Engineer: The target is a dATP/dGTP diphosphohydrolase N-terminal domain-containing protein, with this sequence: MNNVDETLRQRGLRYGSYSDVSELTVELFGAISEKMEGRQEFEPYHIEALHMICNKIARAVCGDPMYADNWHDIAGYAKLVENEIEAAKV

The starting binder is a nanobody, with this sequence: DVQLVESGGGLVQPGGSLRLSCAYSGSSGIILEVDWYRQAPGKERELVAGIDLPRAPLADSTNYADSVKGRFTISRDSAKNTVYLQMNSLKPEDTAVYYCNALVFLRAKLYYYWGQGTQVTVSS

Predicted complex (target, then binder):
């Protein structure tokens, strides 16, 4: 294992490996998506934000749960959806 | 249906650079992310880099396999419906067919679409 490979492996410990994160993201969002069928209409910003939130959950679970940026990003995506909803009330 | 067309592959010397393009088209669903995979001879297809494609003001999110971090950069140009993979400091181990893949949400279901692949060969 060379120096570059070790550095990249250490970053994987923080965020989780790409394969693990990708797999969990699809599992999480897939379960959410299945519950949408035949129910209510969602706007694209709902769908996109939910997918990105699942990605950040997956990073927190597969990597370092104490890495605050993953949790910060979840809050940010949720806030963006709230802003879109408030704008639609006008 | 979503269609994906890869381009930009070729023969390059070790230490060289290439930029791959994945042009996506079609009107079905929401393209949630585009991922690059590669498959070297005799090996399983593996994830290389991925980018989520939310609309503004949501920010992009990217991920990279450990073996390419710091050398490869994924990006997009939404006006051209294209995702790019900038590959720098190429090594013989990067030799593979590179495929782009889109995850699409349509009618509460998820679909994967694949391109045909583009060959990258890193050799003297």
């Amino acid at each position: 294992m060379n120096n570059v490979d070790e550095t990249l492996r250490q970053r994987g410990l923080r965020y989780g490996s790409y394969s693990d994160v990708s797999e969990l993201t699809v599992e999480l969002f897939g379960a959410i998506s299945e519950k949408m069928e035949g129910r209510q209409e969602f706007e694209p910003y709902h769908i996109e934000a939910l997918h990105m939130i699942c990605n950040k959950i997956a990073r927190a679970v597969c990597g370092d749960p104490m890495y605050a940026d993953n949790w910060h990003d979840i809050a940010g995506y949720a806030k963006l959806v709230e802003n879109e909803i408030e704008a639609a009330k006008v | 249906d979503v269609q994906l067309v890869e381009s930009g592959g070729g023969l390059v010397q070790p230490g060289g650079s290439l930029r791959l393009s994945c042009a996506y088209s079609g009107s079905s669903g929401i393209i949630l992310e585009v991922d690059w995979y590669r498959q070297a001879p005799g090996k399983e297809r593996e994830l290389v880099a991925g980018i989520d494609l939310p609309r503004a003001p949501l920010a992009d999110s990217t991920n990279y396999a450990d073996s390419v971090k710091g050398r490869f950069t994924i990006s997009r140009d939404s006006a051209k419906n294209t995702v790019y993979l900038q590959m720098n400091s190429l090594k013989p181990e990067d030799t593979a067919v590179y495929y782009c893949n889109a995850l699409v949400f349509l009618r509460a279901k998820l679909y994967y679409y694949w391109g045909q692949g583009t060959q990258v060969t890193v050799s003297s």

Both are numbered sequentially, without an antibody numbering scheme. Where does the nanobody sit?

Analyst: On a helical surface. CDR1 and CDR3 cover the target's F29, S33, I47 and H51, CDR2 lies along its E48, M52, Y77 and L80, and framework residues reach its Y18, K56 and R59. All structures and outcomes here are computed, with no experimental confirmation. Substitutions are always in the binder, and each mutant is compared with the parent sequence, the best design so far.

Engineer: Binder L58 rests against target E48, A49, Y77 and L80, L110 against F29, and Y112 grazes V26. Does L58Y/L110H/Y112D raise predicted binding?

Analyst: It doesn't; it lowers it sharply, leaving no reliable pose. Tyrosine may crowd the space at 58 while the CDR3 substitutions weaken a hydrophobic surface, but their effects can't be separated.

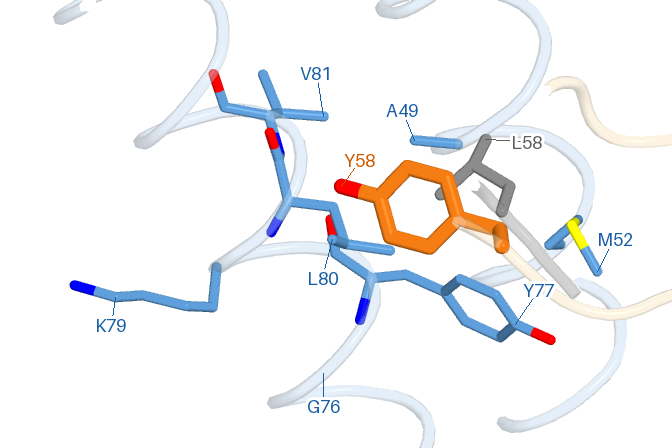
L58Y laid onto the parent's pose near target M52, Y77 and L80, with the old side chain gray, the new one orange and target residues blue. In every panel, a dashed line is a polar contact in that particular model; the text counts only contacts that most of the models share.

Engineer: Binder L32 contacts target F29 and H51, L53 brushes E48, and K109 brushes S33 and E37. Would L32P/L53P/K109R be expected to bind better or worse?

Analyst: Much worse, and its placement is uncertain. Proline restricts the backbone and removes its hydrogen-bond donor, so these loops may lose their shape.

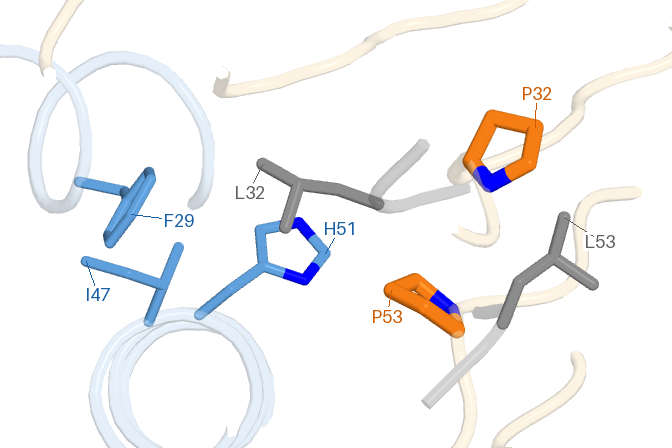
L32P and L53P laid onto the parent's pose, with target F29, I47 and H51.

Engineer: Binder D35 hydrogen-bonds to target Y18, and L32 meets F29 and H51. Does L32F/D35N improve predicted binding?

Analyst: No, it declines, with no dependable pose. Phenylalanine may fit less well than leucine, or neutral asparagine may accept the tyrosine's hydrogen bond less strongly than aspartate.

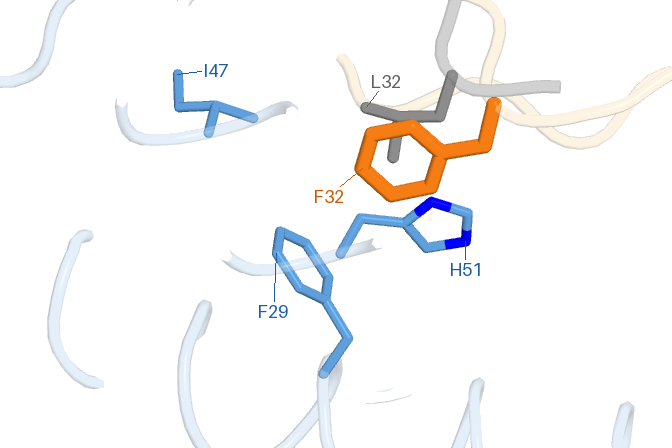
L32F beside target F29, I47 and H51.

Engineer: Binder P54 lies against target M52, while L32 and L58 cover the patches around F29 and Y77. How does L32Y/P54T/L58Y compare?

Analyst: It is predicted to underperform the parent sequence badly. No trustworthy pose emerges, so I can only suspect bulky tyrosines or a loop loosened by losing proline.

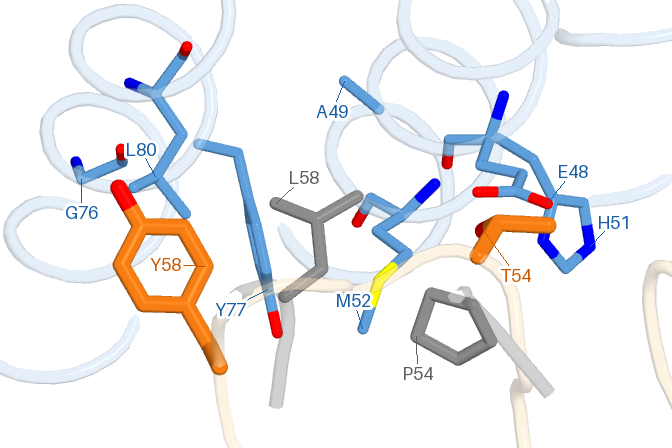
L58Y and P54T laid onto the parent's pose near target E48, M52, Y77 and L80.

Engineer: Binder L103 only skims target V26 and H51; D35 bonds to Y18 and P54 touches M52. Would D35Y/P54N/L103H hold on more firmly in the predictions?

Analyst: No, far less firmly, without a settled position. It gives up the carboxylate facing target Y18 and makes nonpolar positions polar, either of which could hurt.

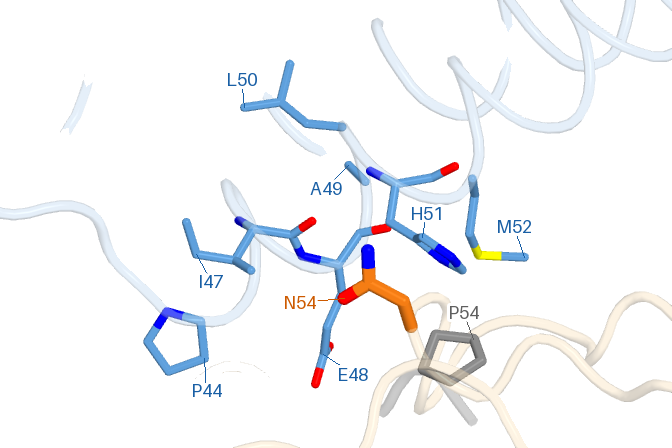
P54N laid onto the parent's pose near target E48, H51 and M52.

Engineer: Binder A59 makes marginal contact with target M52 and Y77, as L103 does with V26 and H51. Is A59W/L103M bad news for predicted binding?

Analyst: Yes, very bad news, and the pose is unreliable. Methionine is a mild change, so tryptophan's bulk is the likelier cause, though that isn't isolated.

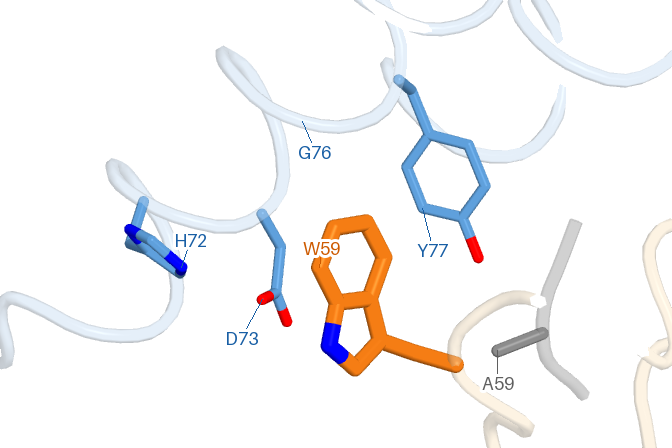
A59W beside target H72, D73, G76 and Y77.

Engineer: Binder I30 nestles against target P44, I47 and E48, while L53 grazes E48 and L103 grazes V26 and H51. Does I30F/L53S/L103V raise computed binding?

Analyst: It doesn't; binding falls steeply and no clear pose remains. The ring may not suit isoleucine's space, and the leucines may support the binder's own loops.

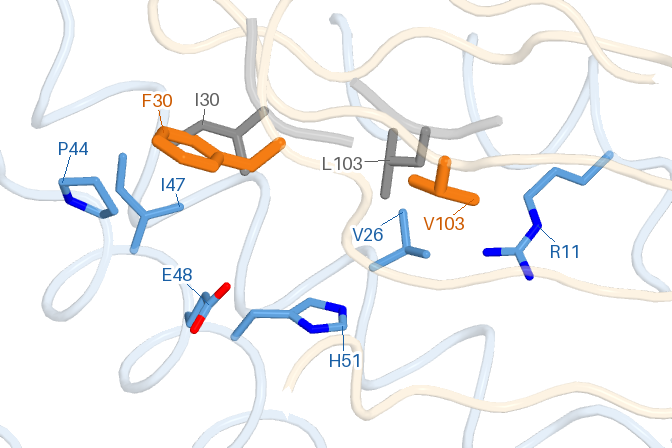
I30F and L103V with target V26, P44, I47, E48 and H51.

Engineer: Again, binder D35 bonds to target Y18, L53 skims E48 and P54 touches M52. Is D35V/L53F/P54H predicted to bind better or worse?

Analyst: Worse, with its placement in doubt. Valine's side chain cannot hydrogen-bond to target Y18, which fits the other losses involving D35, though the CDR2 substitutions may contribute. The starting design remains the parent sequence.

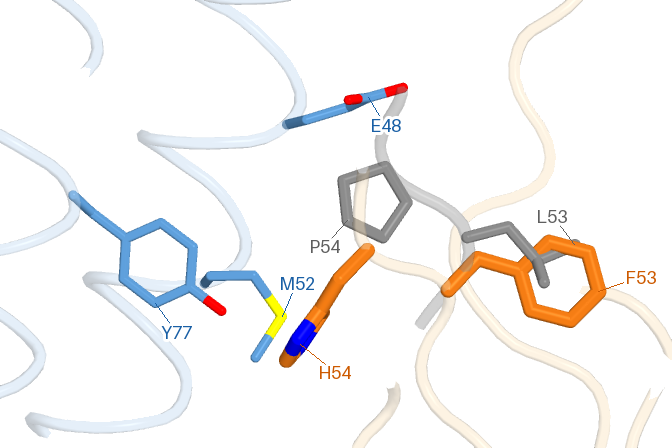
P54H and L53F near target E48, M52 and Y77.

Engineer: Binder D52 sits against target M52, while V34 and A56 have no consistent contact. Does V34I/D52P/A56I improve predicted binding?

Analyst: Yes, greatly, and it becomes the parent sequence. Binder P52 keeps the M52 contact, I56 reaches target L80, and I34 still has no steady partner. Binder L58 adds contact with G76 and a backbone hydrogen bond to Y77. Binder S61 now bonds to target R59 through backbone, and E33 loses its bond to H51. Plausibly, proline suits methionine better than a charge does and stiffens CDR2, while isoleucine extends the hydrophobic contact. The credit belongs to the set.

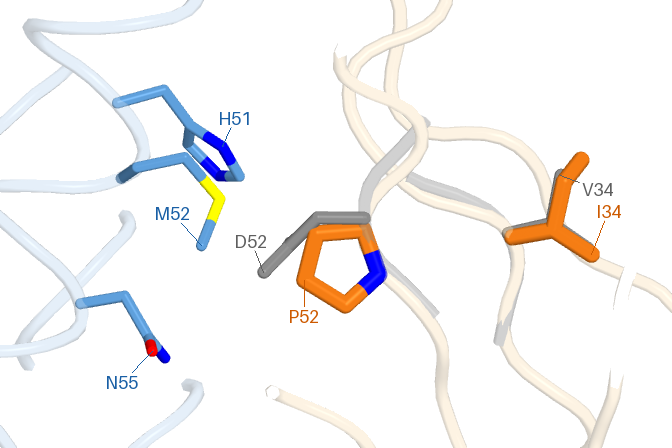
D52P and V34I near target H51, M52 and N55.

Engineer: Now binder P57 brushes target Y77, L103 brushes V26 and H51, and L110 leans on F29. How do you rate P57W/L103V/L110P?

Analyst: It is expected to fall far short of the parent sequence. Binder W57 still only brushes Y77, V103 loses steady contact, and P110 leaves F29 and merely grazes S33. CDR3 seems to surrender hydrophobic contact with nothing in return.

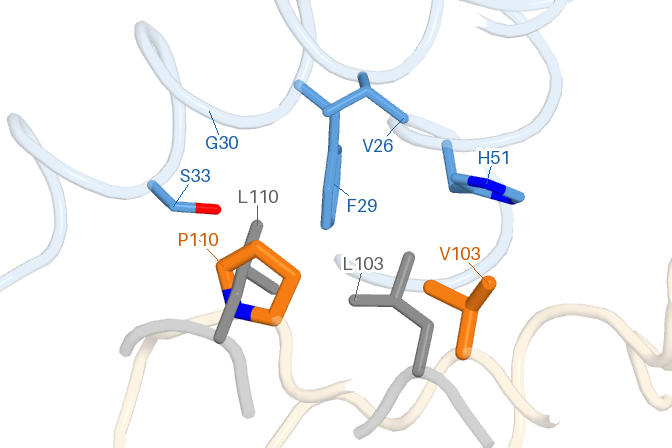
L110P and L103V with target V26, F29, S33 and H51.

Engineer: Binder P52 touches target M52, Y112 skims V26, and L58 covers G76, Y77 and L80, with that backbone bond to Y77. Would P52T/L58I/Y112H grip more firmly as modelled?

Analyst: No, much less firmly. Binder T52 keeps M52, but H112 loses steady contact, and I58 meets M52, Y77 and L80 without G76 or the backbone bond. Binder I56 gains target Y45 and E48, while P54 loses M52 and S61 loses its bond to K56. CDR2 appears to shift, perhaps for want of proline at 52.

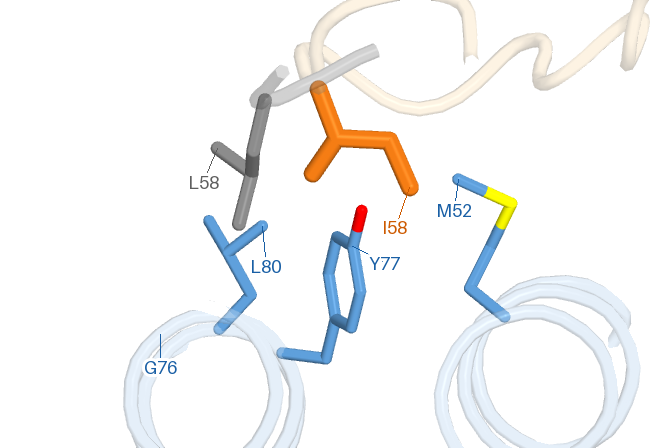
L58I among target M52, G76, Y77 and L80.

Engineer: Binder P52 and P54 both rest on target M52, and L110 on F29. Is P52Q/P54E/L110M bad news in the predictions?

Analyst: Yes, decidedly. Those contacts persist, and binder Q52 and E54 even add hydrogen bonds to target H51 and Y77, respectively. Binder D60 gains a backbone bond to target K56, but S61 loses its bonds to K56 and R59. The new bonds probably don't repay the loss of the prolines' rigidity.

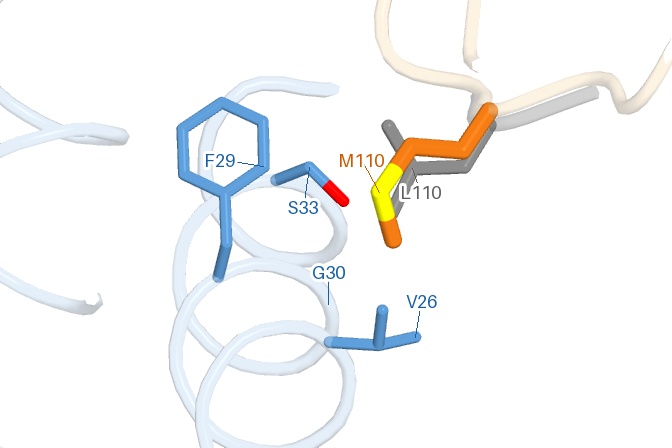
L110M beside target V26, F29, G30 and S33.

Engineer: Binder A108 makes a backbone hydrogen bond to target S33 and touches M36 and E37; L110 meets F29. Does A108F/L110W raise predicted binding?

Analyst: It doesn't; it lowers it substantially. Binder F108 keeps M36 and E37 but loses the bond, W110 trades F29 for V26 and G30, and F105 loses M36. The large rings may push CDR3 out of its close fit.

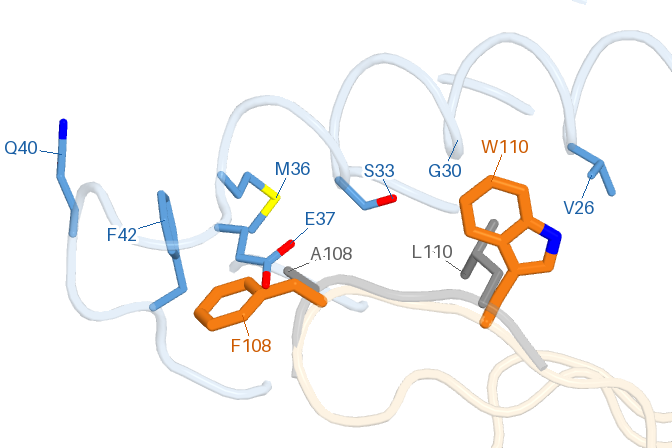
A108F and L110W with target V26, G30, S33, M36 and E37.

Engineer: Binder L58 still covers target G76, Y77 and L80, and A59 just grazes D73 and Y77. Should L58I/A59H bind better or worse, by prediction?

Analyst: Better, so it becomes the parent sequence. Binder I58 keeps leucine's contacts, including the backbone bond, and adds target D73. Binder H59 lies against target D69, H72 and D73 and hydrogen-bonds to D73, while R55 switches its salt bridge from E48 to E84. Histidine, smaller and more polar than tryptophan, plausibly suits this acidic patch. L58I also appears in a losing mutant, so its effect may depend on its neighbours; neither substitution is tested alone.

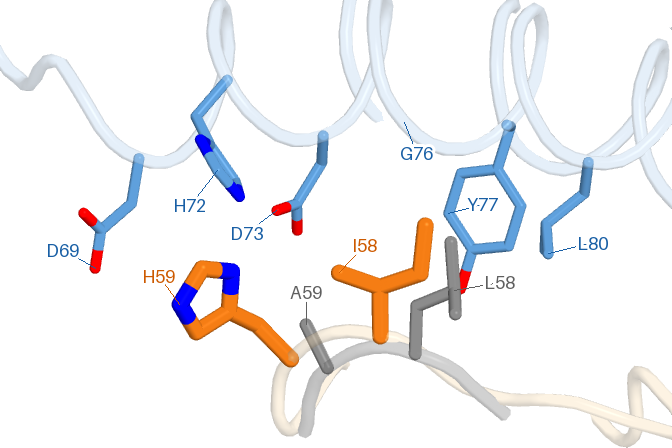
L58I and A59H along target D69, H72, D73, Y77 and L80.

Engineer: Binder G50 and R55 make backbone hydrogen bonds to target Y18 and E48, respectively, and R55 pairs with E84. Binder F105 contacts F29, S33, M36 and I47. Does G50L/R55F/F105P improve computed binding?

Analyst: No, it drops heavily, with no credible pose. Crowding near target Y18, losing the salt bridge and removing a well-surrounded aromatic ring could each explain it.

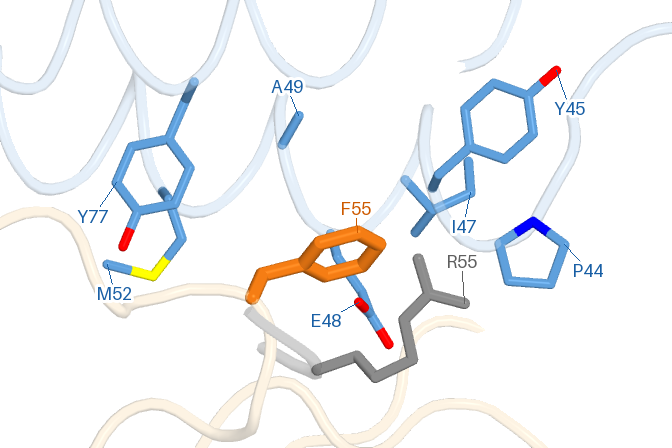
R55F laid onto the parent's pose near target P44, Y45, E48 and M52.

Engineer: Binder E33 skims target Y18 and H51, R55 engages E48 and E84, and I58 spans D73, G76, Y77 and L80. What is your assessment of E33R/R55P/I58F?

Analyst: It is predicted to do far worse than the parent sequence, and its pose is unresolved. It reverses a charge, removes the arginine and puts a ring at 58, where tyrosine also accompanies losses. Any of these might be responsible.

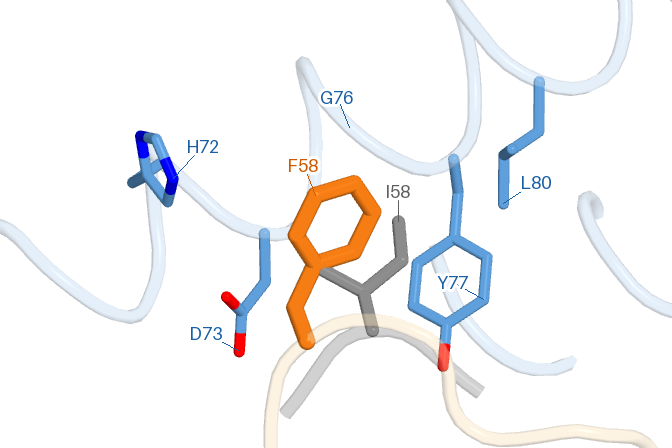
I58F near target D73, G76, Y77 and L80.

Engineer: Which design comes out best overall?

Analyst: The one carrying V34I/D52P/A56I/L58I/A59H, which has a confidently modelled interface and is predicted to bind far better than the start. Its sequence is: DVQLVESGGGLVQPGGSLRLSCAYSGSSGIILEIDWYRQAPGKERELVAGIPLPRIPIHDSTNYADSVKGRFTISRDSAKNTVYLQMNSLKPEDTAVYYCNALVFLRAKLYYYWGQGTQVTVSS

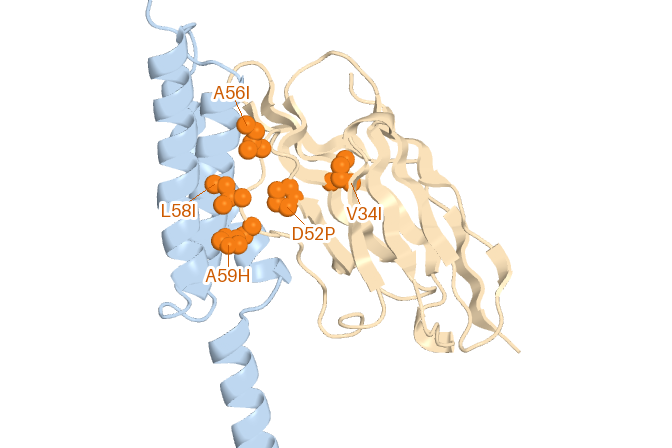
The whole final complex, target pale blue and binder pale orange, with side chains that differ from the start as orange spheres.

Engineer: What does this target want from a binder?

Analyst: The predictions favor a firm, largely nonpolar CDR2 with a few well-placed polar groups. That means binder prolines at 52 and 54 against target M52, isoleucine at 56 against L80, and a branched aliphatic side chain at 58 against G76, Y77 and L80. Histidine at binder 59 suits target D73, and arginine at 55 suits the nearby glutamates.

Elsewhere they favor keeping binder I30, L32, F105 and L110 over the surface around target F29 and I47, and small A108 beside S33. Binder D35 and G50 hold target Y18, and S61 bonds to K56 and R59.

Every mutant combines substitutions, so individual preferences are inferences. With that limit, the predictions argue against aromatic rings at binder 30, 32, 58, 108 and 110, tryptophan at 59, new prolines in place of the hydrophobic CDR1 and CDR3 contacts, and trading the prolines at 52 and 54 for polar side chains, even ones that add hydrogen bonds.